# A minibinder against a HEPN AbiU2-like domain

The target is a HEPN AbiU2-like domain-containing protein from the Parcubacteria group.

Target sequence: MFNKTGFENIIWDFLFTYRQFLLNGYLHKRVNHEAYEKNPATWNTLLLSLEAGTLLGLAKLLERNKDFGRRFDKEELNTISDKIMKIRNTHMAHNDLSKKRNQISFLQENQLTGSDIISMFDVLKERAIQYQKNLRFEIDVQNLFTQSQNNALNDLDSWLKSFKAEL

Starting binder: MTIEEAVKELKEALDAAGDDVEKIEEAKDDFFETVKKNFKSLEELKKVARIVHQTIILPSDRGILFQRGILYLILRILEELGS

Structure prediction before any mutation:
Amino acid sequence: MFNKTGFENIIWDFLFTYRQFLLNGYLHKRVNHEAYEKNPATWNTLLLSLEAGTLLGLAKLLERNKDFGRRFDKEELNTISDKIMKIRNTHMAHNDLSKKRNQISFLQENQLTGSDIISMFDVLKERAIQYQKNLRFEIDVQNLFTQSQNNALNDLDSWLKSFKAEL
Amino acid sequence: MTIEEAVKELKEALDAAGDDVEKIEEAKDDFFETVKKNFKSLEELKKVARIVHQTIILPSDRGILFQRGILYLILRILEELGS
């Protein structure tokens, strides 16, 4: 019963993090859109912000609940989790603008691919589905993730169409 | 020199650098100077940003921290050279 309230908080944080990841990927794929060249610095700022939000959100999920963020059976997932934590910790330490450009050795040791991030979302989604079943919770986790994906794409495409309509 | 030629040089230097930290930073600095010398208008600099993204970032599977570094290079070009 106490887990139901904690589960809802985890799900909303997860969906917010997931939305940022999806928008980041969709914006990367739309750099051919005419709006990019009108405001490339703003577009790149959005990409950097959504990336930071994705990584910080994953780090929060992995630390927030010892059961939900517990170690994985597959060591490759634990390596990904450790890299996320190191990036989060270093990101906070490297908010000093004068030092961000000199962190190349850290980059070599802690690289994460898009595929790595997708794997982490997939395994955490499976954990959320197991919690839904165990708690007999009425929220359909899979449907929420599908709706979030569809909404993120439709919202972005709607906004990009409105730029063309104004011209 | 065209924007496409300059970006191709950057890509070749980054590919040759692999994981070599000093060579990666040297490639970025060389590209910044190439852009500064050859492309003066804001319209050109915005096109540089798009072509770097399309040529270096989109096809790359080198990782999100590499992509972050290239996004910062683009922002540096737009902020320092586009003012």

All structures and outcomes here are computed predictions rather than measurements, and real binding may differ.

## The edges of helices 2 and 3

The first mutant is K47R, in binder helix 3, where the lysine only grazes target E37. Its predicted binding is on par with that of the starting design. Arginine keeps the positive charge and makes the same glancing contact, so little seems to change. K47 stays.

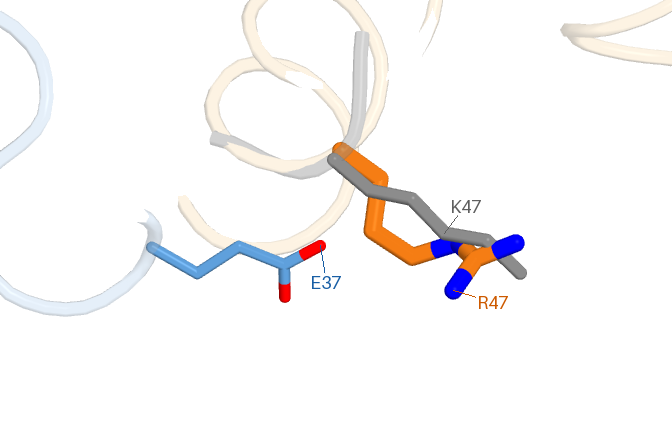
K47R beside target E37, with the old side chain gray, the new one orange and target residues blue. Here and below, any dashes link polar atoms that lie close in one sampled model; the text goes by what most predictions agree on, which may be fewer bonds.

D29S alters a helix 2 aspartate that has no lasting contact with the target. In the modelled complex, the swap is affinity-neutral. Serine is just as detached, which probably explains the indifference, and D29 stays.

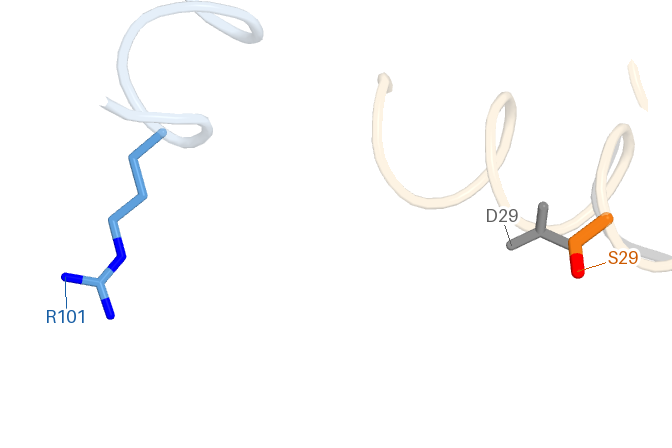
D29S, shown with target R101.

## Along helix 4

L75Q replaces a helix 4 leucine lying against target A41 and N44. The swap is predicted to make the binder superior to the starting design. Glutamine rests on the same residues, so the contacts alone do not explain the gain, though an amide may suit the polar N44 better than a hydrocarbon does. This mutant becomes the current lead.

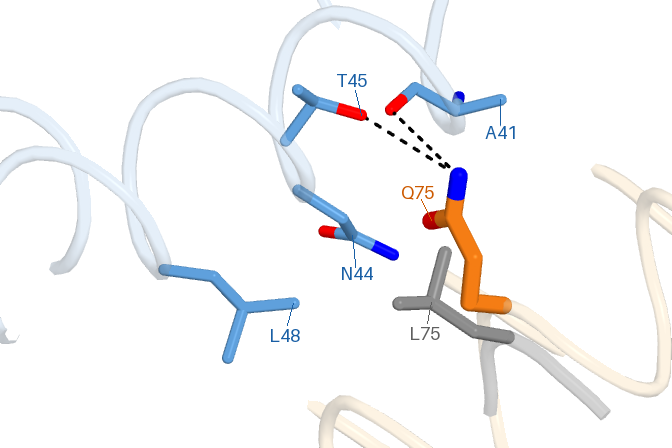
L75Q among target A41, N44, T45 and L48.

In R68K, the original arginine lies against target E51 and forms a salt bridge with it. Placed in the current lead, the swap shifts predicted binding unfavorably. Lysine still touches E51, but the bridge is gone. Positive charge alone apparently cannot replace a well-placed polar bond, and R68 stays.

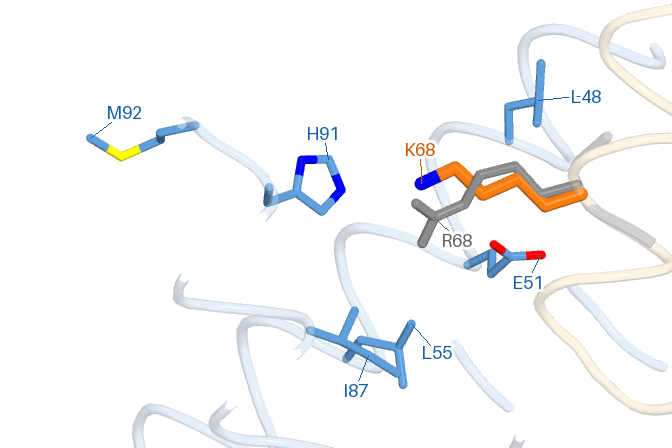
R68K with target E51 and its neighbors, including L48 and M92.

L65F changes a leucine that nestles against target I87, L107 and Q111, with its backbone hydrogen-bonded to Q111. Engineered into the current lead, it tightens modelled binding. Phenylalanine keeps all of this and also reaches target L55 and L112, so the ring probably fills the hydrophobic pocket more completely. Farther off, binder D19 gains a hydrogen bond to target Q108, and binder E25 settles against target I104. The current lead is now L65F/L75Q.

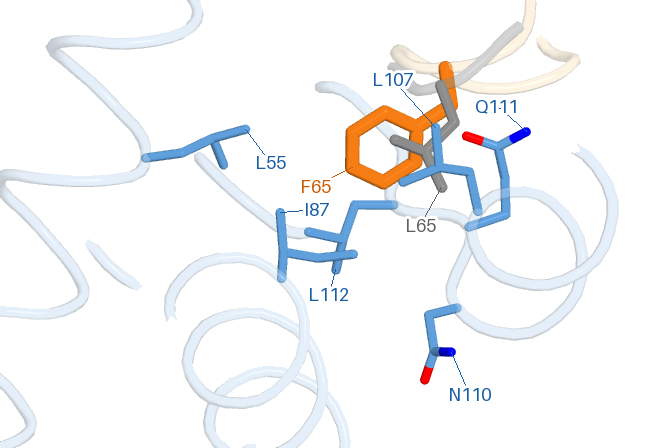
L65F among target L55, I87, L107, N110, Q111 and L112.

## The surfaces around I104, H28 and R101

E25R reverses the charge of a helix 2 glutamate resting on target I104. If we introduce it, we expect much looser binding. The arginine finds no stable partner, and binder V21 loses touch with target Q108. With target K100 and R101 nearby, charge repulsion is a plausible cause. E25 is kept.

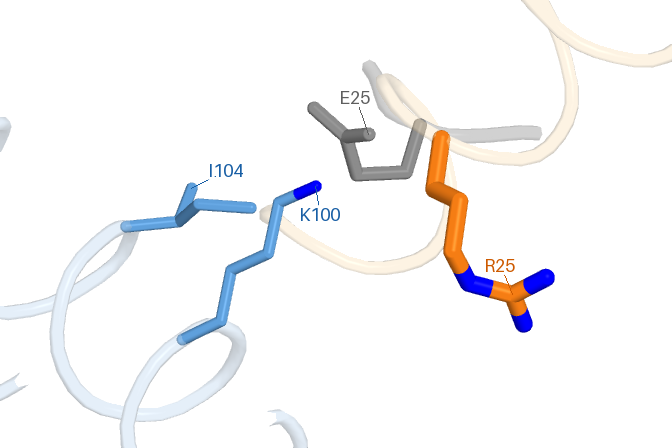
E25R near target K100 and I104.

H53T, in helix 3, removes a histidine that hydrogen-bonds to target H28 and leans on both H28 and V31. Predicted binding is far weaker than that of the current lead. Threonine keeps V31 and hydrogen-bonds to target Y36, but loses H28, as does binder L58. The bond from binder D19 to target Q108 also goes, while binder R68 picks up target L48. The imidazole seems to anchor this patch in a way the shorter threonine cannot, so H53 stays.

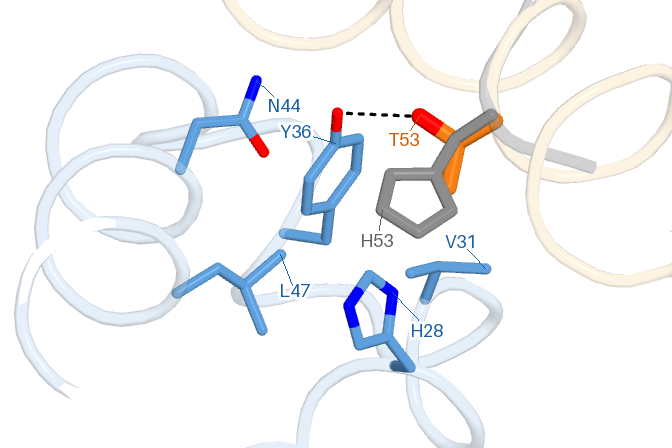
H53T with target H28, V31, Y36, N44 and L47.

E22D shortens a helix 2 glutamate that lies along target R101 and is salt-bridged to it. The computed effect on affinity is neutral. Aspartate gives up the packing but holds the bridge, suggesting that the carboxylate matters more than its reach. Binder H53 also packs less against target H28, at no evident cost. The current lead keeps E22.

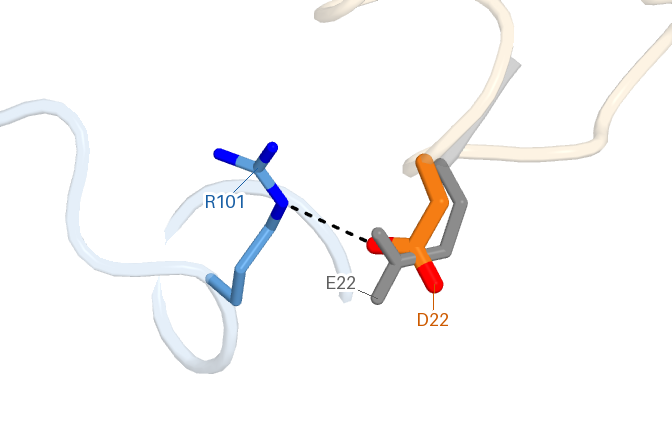
E22D beside target R101.

## The beginning of helix 4

R68S cuts back the arginine that lies against target E51 and pairs with its charge. The swap is predicted to leave the binder on par with the current lead. Serine hydrogen-bonds to E51, so the salt bridge itself is dispensable. Taken with the lysine mutant, this suggests that a direct polar bond to E51 is what counts. R68 is retained.

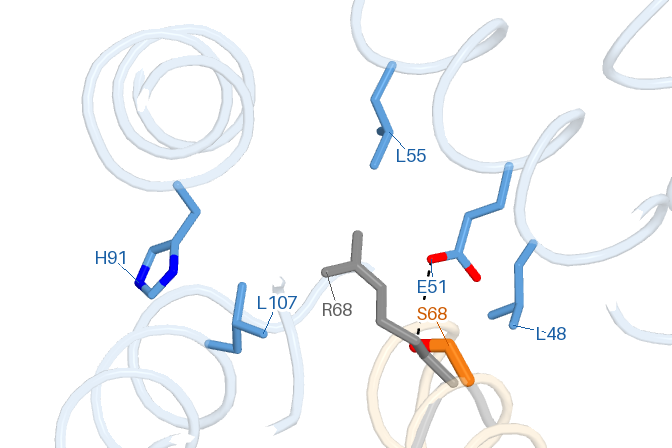
R68S with target L48, E51, L55, H91 and L107.

Q67L replaces a glutamine that just brushes target H28. In the current lead, it moves modelled binding in an unfavorable direction. Leucine makes no persistent contact, binder H53 loses its packing against H28, and the backbone of binder R62 lets go of target Q111. The cost may be indirect, through a small shift in how the binder sits. Q67 stays.

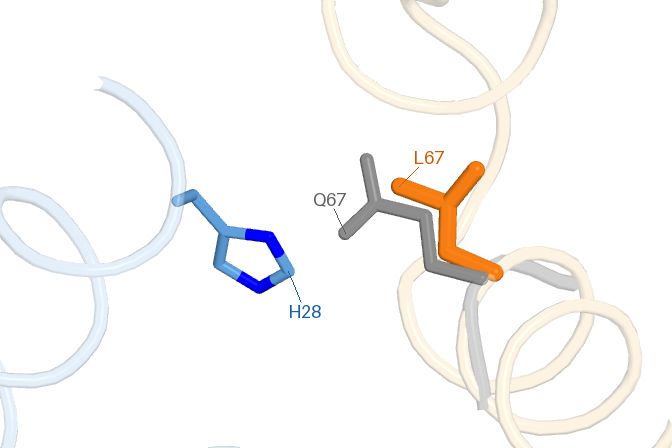
Q67L near target H28.

R68F puts an aromatic ring in place of the arginine salt-bridged to target E51. The swap is predicted to loosen binding sharply. The ring touches target L48, E51 and M92, but it cannot hydrogen-bond to the carboxylate it covers, which fits the lysine and serine results. Its bulk may also disturb the fit, since binder D19, E25 and R62 lose their links to target Q108, I104 and Q111, respectively. The current lead is unchanged.

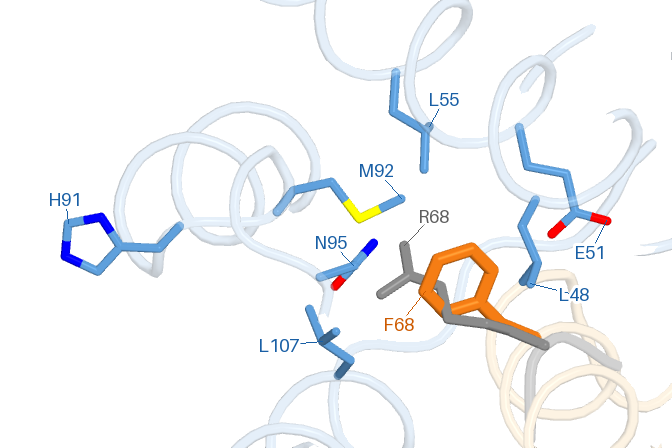
R68F among target residues including L48, E51 and M92.

I64V trims an isoleucine that sits against target L55 and L112, with backbone hydrogen bonds to Q111 and L112. With this swap, the model shows much looser binding. Valine preserves the backbone bonds and the L112 contact but no longer reaches L55. One missing methyl group probably leaves a costly gap in a snug hydrophobic site, and I64 stays.

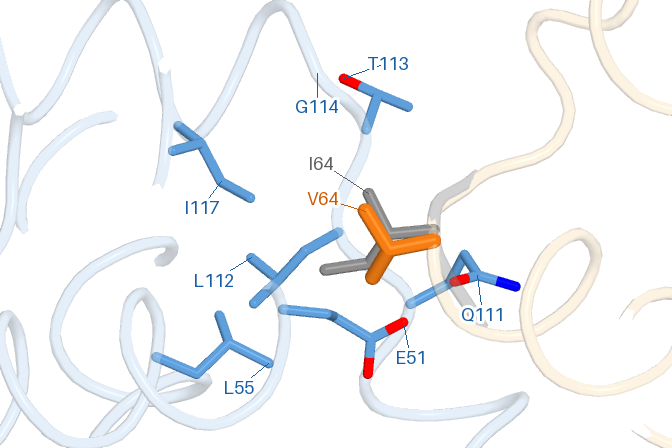
I64V with target L55, Q111, L112 and surrounding residues.

F66D replaces a phenylalanine that only skims target Q111. This mutant's computed binding is weaker than that of the current lead. Aspartate hydrogen-bonds to target Q108 and Q111, but binder D19 and V21 lose Q108 and the backbone of binder R62 loses Q111. The new bonds seem to displace existing contacts, and burying a charge may add to the cost. F66 is kept.

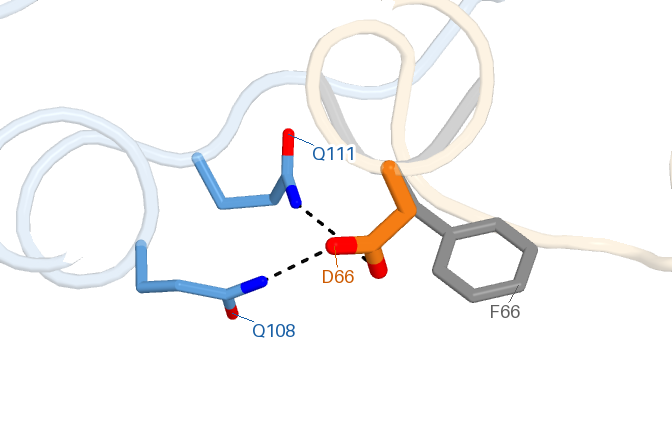
F66D beside target Q108 and Q111.

## Helix 4 opposite A41

Q75L restores the original leucine. In the current lead, the glutamine rests on target A41 and now also hydrogen-bonds to its backbone. The reversal is predicted to reduce affinity. Leucine touches A41 and N44, and binder R68 gains target L48, but the hydrogen bond is lost. This supports the idea that the site prefers an amide, and Q75 stays.

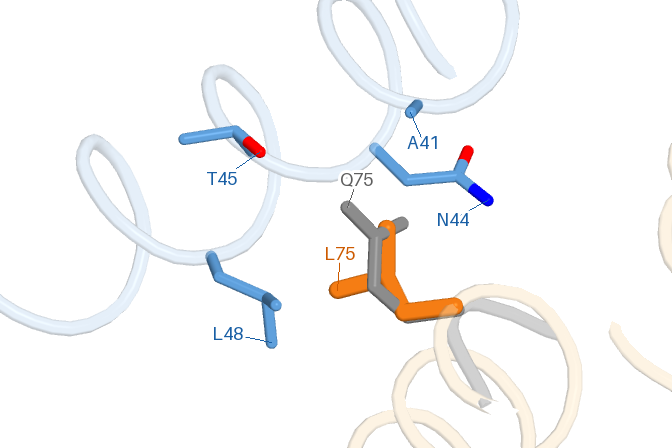
Q75L with target A41, N44, T45 and L48.

E79K reverses the charge of a helix 4 glutamate in marginal contact with target A41. In the prediction, it makes the binder superior to the current lead. Lysine has no consistent target contact, but binder A49 now meets target P40 and binder Q75 lies against target N44. The benefit looks indirect, perhaps from electrostatics or a slight reseating of the helices. E79K is carried forward alongside L65F and L75Q.

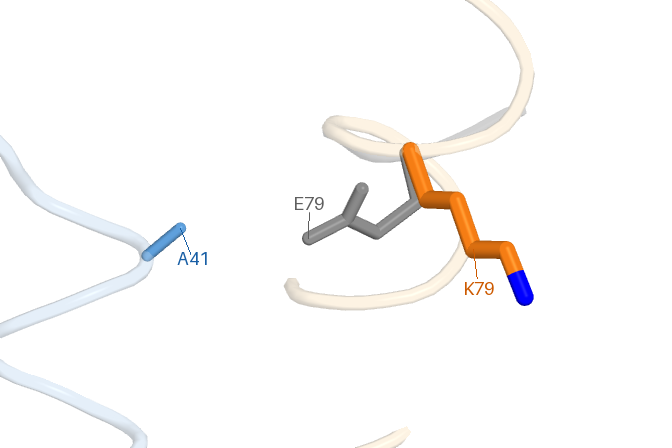
E79K near target A41.

Q75K changes a glutamine that by now lies against target A41 and N44 and hydrogen-bonds to N44, T45 and the A41 backbone. The swap shifts expected binding unfavorably. Lysine holds none of these contacts. Binder Y72 also loses target N95 and L97, and binder H53 its packing on target H28, although binder R68 gains a bond to the N95 backbone. The amide can both donate and accept hydrogen bonds, which likely sets it apart from lysine and leucine alike. Q75 remains.

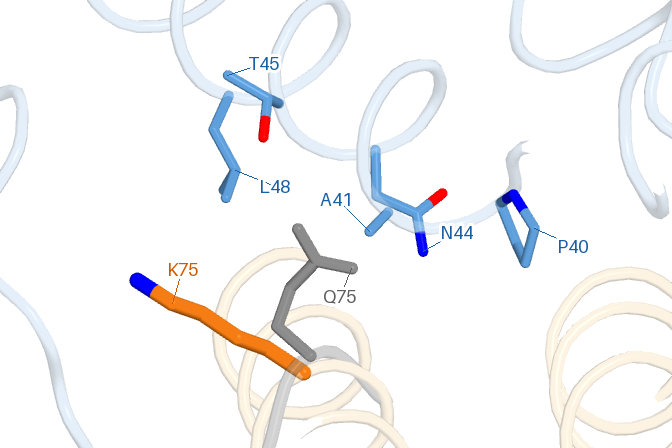
Q75K with target P40, A41, N44, T45 and L48.

## The backbone beside Q111 and L112

I64P places proline where isoleucine contacts target L55 and L112 and bonds through its backbone to Q111 and L112. Engineered into the current lead, it greatly loosens predicted binding. Proline touches target E51, L55, L112 and I117, but the backbone bonds vanish, as befits a residue with no amide hydrogen. Binder D19 rearranges around target Q108 and Q111, while binder E22 and E25 lose target R101. Together with valine, this suggests that the position needs both side-chain reach and backbone pairing. I64 stays.

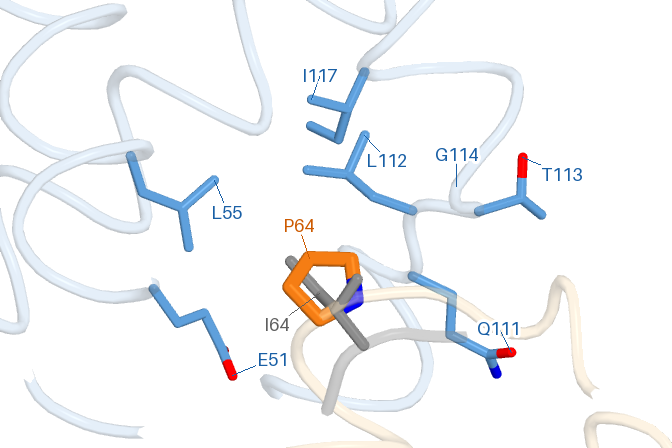
I64P with target E51, L55, Q111, L112, I117 and their neighbors.

R62P lies in the loop before helix 4, where the arginine's backbone hydrogen-bonds to target Q111. Introducing it gives looser modelled binding. Proline makes no sustained contact, and binder D19, L58 and Y72 lose links to target Q108, H28 and N95, respectively. New contacts from binder V21 to target S105 and from binder R68 to target L48 do not make up for this. Proline probably restricts the loop shape needed to meet Q111, and R62 stays.

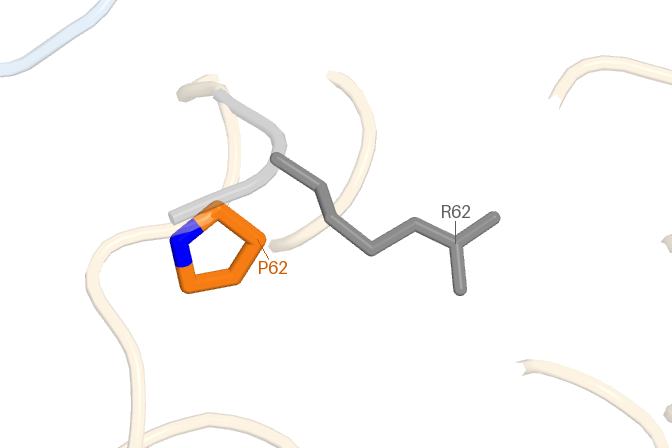
R62P, with no target residue close enough to be drawn.

## The interface as a whole

The best design is L65F/L75Q/E79K. It is predicted to bind far better than the starting design, and its interface is modelled with confidence.

Final binder: MTIEEAVKELKEALDAAGDDVEKIEEAKDDFFETVKKNFKSLEELKKVARIVHQTIILPSDRGIFFQRGILYLIQRILKELGS

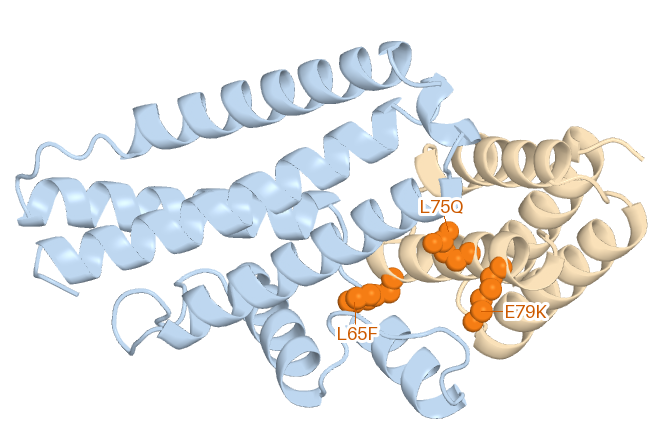
The final complex, with the target pale blue, the binder pale orange and the side chains that differ from the start as orange spheres.

The predictions favor a well-filled hydrophobic site at the beginning of helix 4, with isoleucine at binder 64 reaching target L55 and phenylalanine at 65 spanning target L55, I87, L107 and L112. The binder backbone at 62, 64 and 65 should remain free to hydrogen-bond with the target's Q111–L112 stretch. Binder L71, Y72 and L78 extend the packing toward target L48 and P40, though no swap tests them.

Around this core, the model prefers specific polar partners: histidine at binder 53 for target H28, an acid at 22 for target R101, arginine or serine at 68 for target E51, and glutamine at 75 for target A41, N44 and T45. At the rim, it favors keeping binder E25, F66 and Q67, prefers lysine to glutamate at 79, and tolerates the swaps tried at 29 and 47.

The changes to avoid, on these predictions, are proline at binder 62 or 64, smaller side chains at 53 or 64, positive charge at 25, aspartate at 66, and any residue at 68 or 75 that gives up the polar bonds to the target.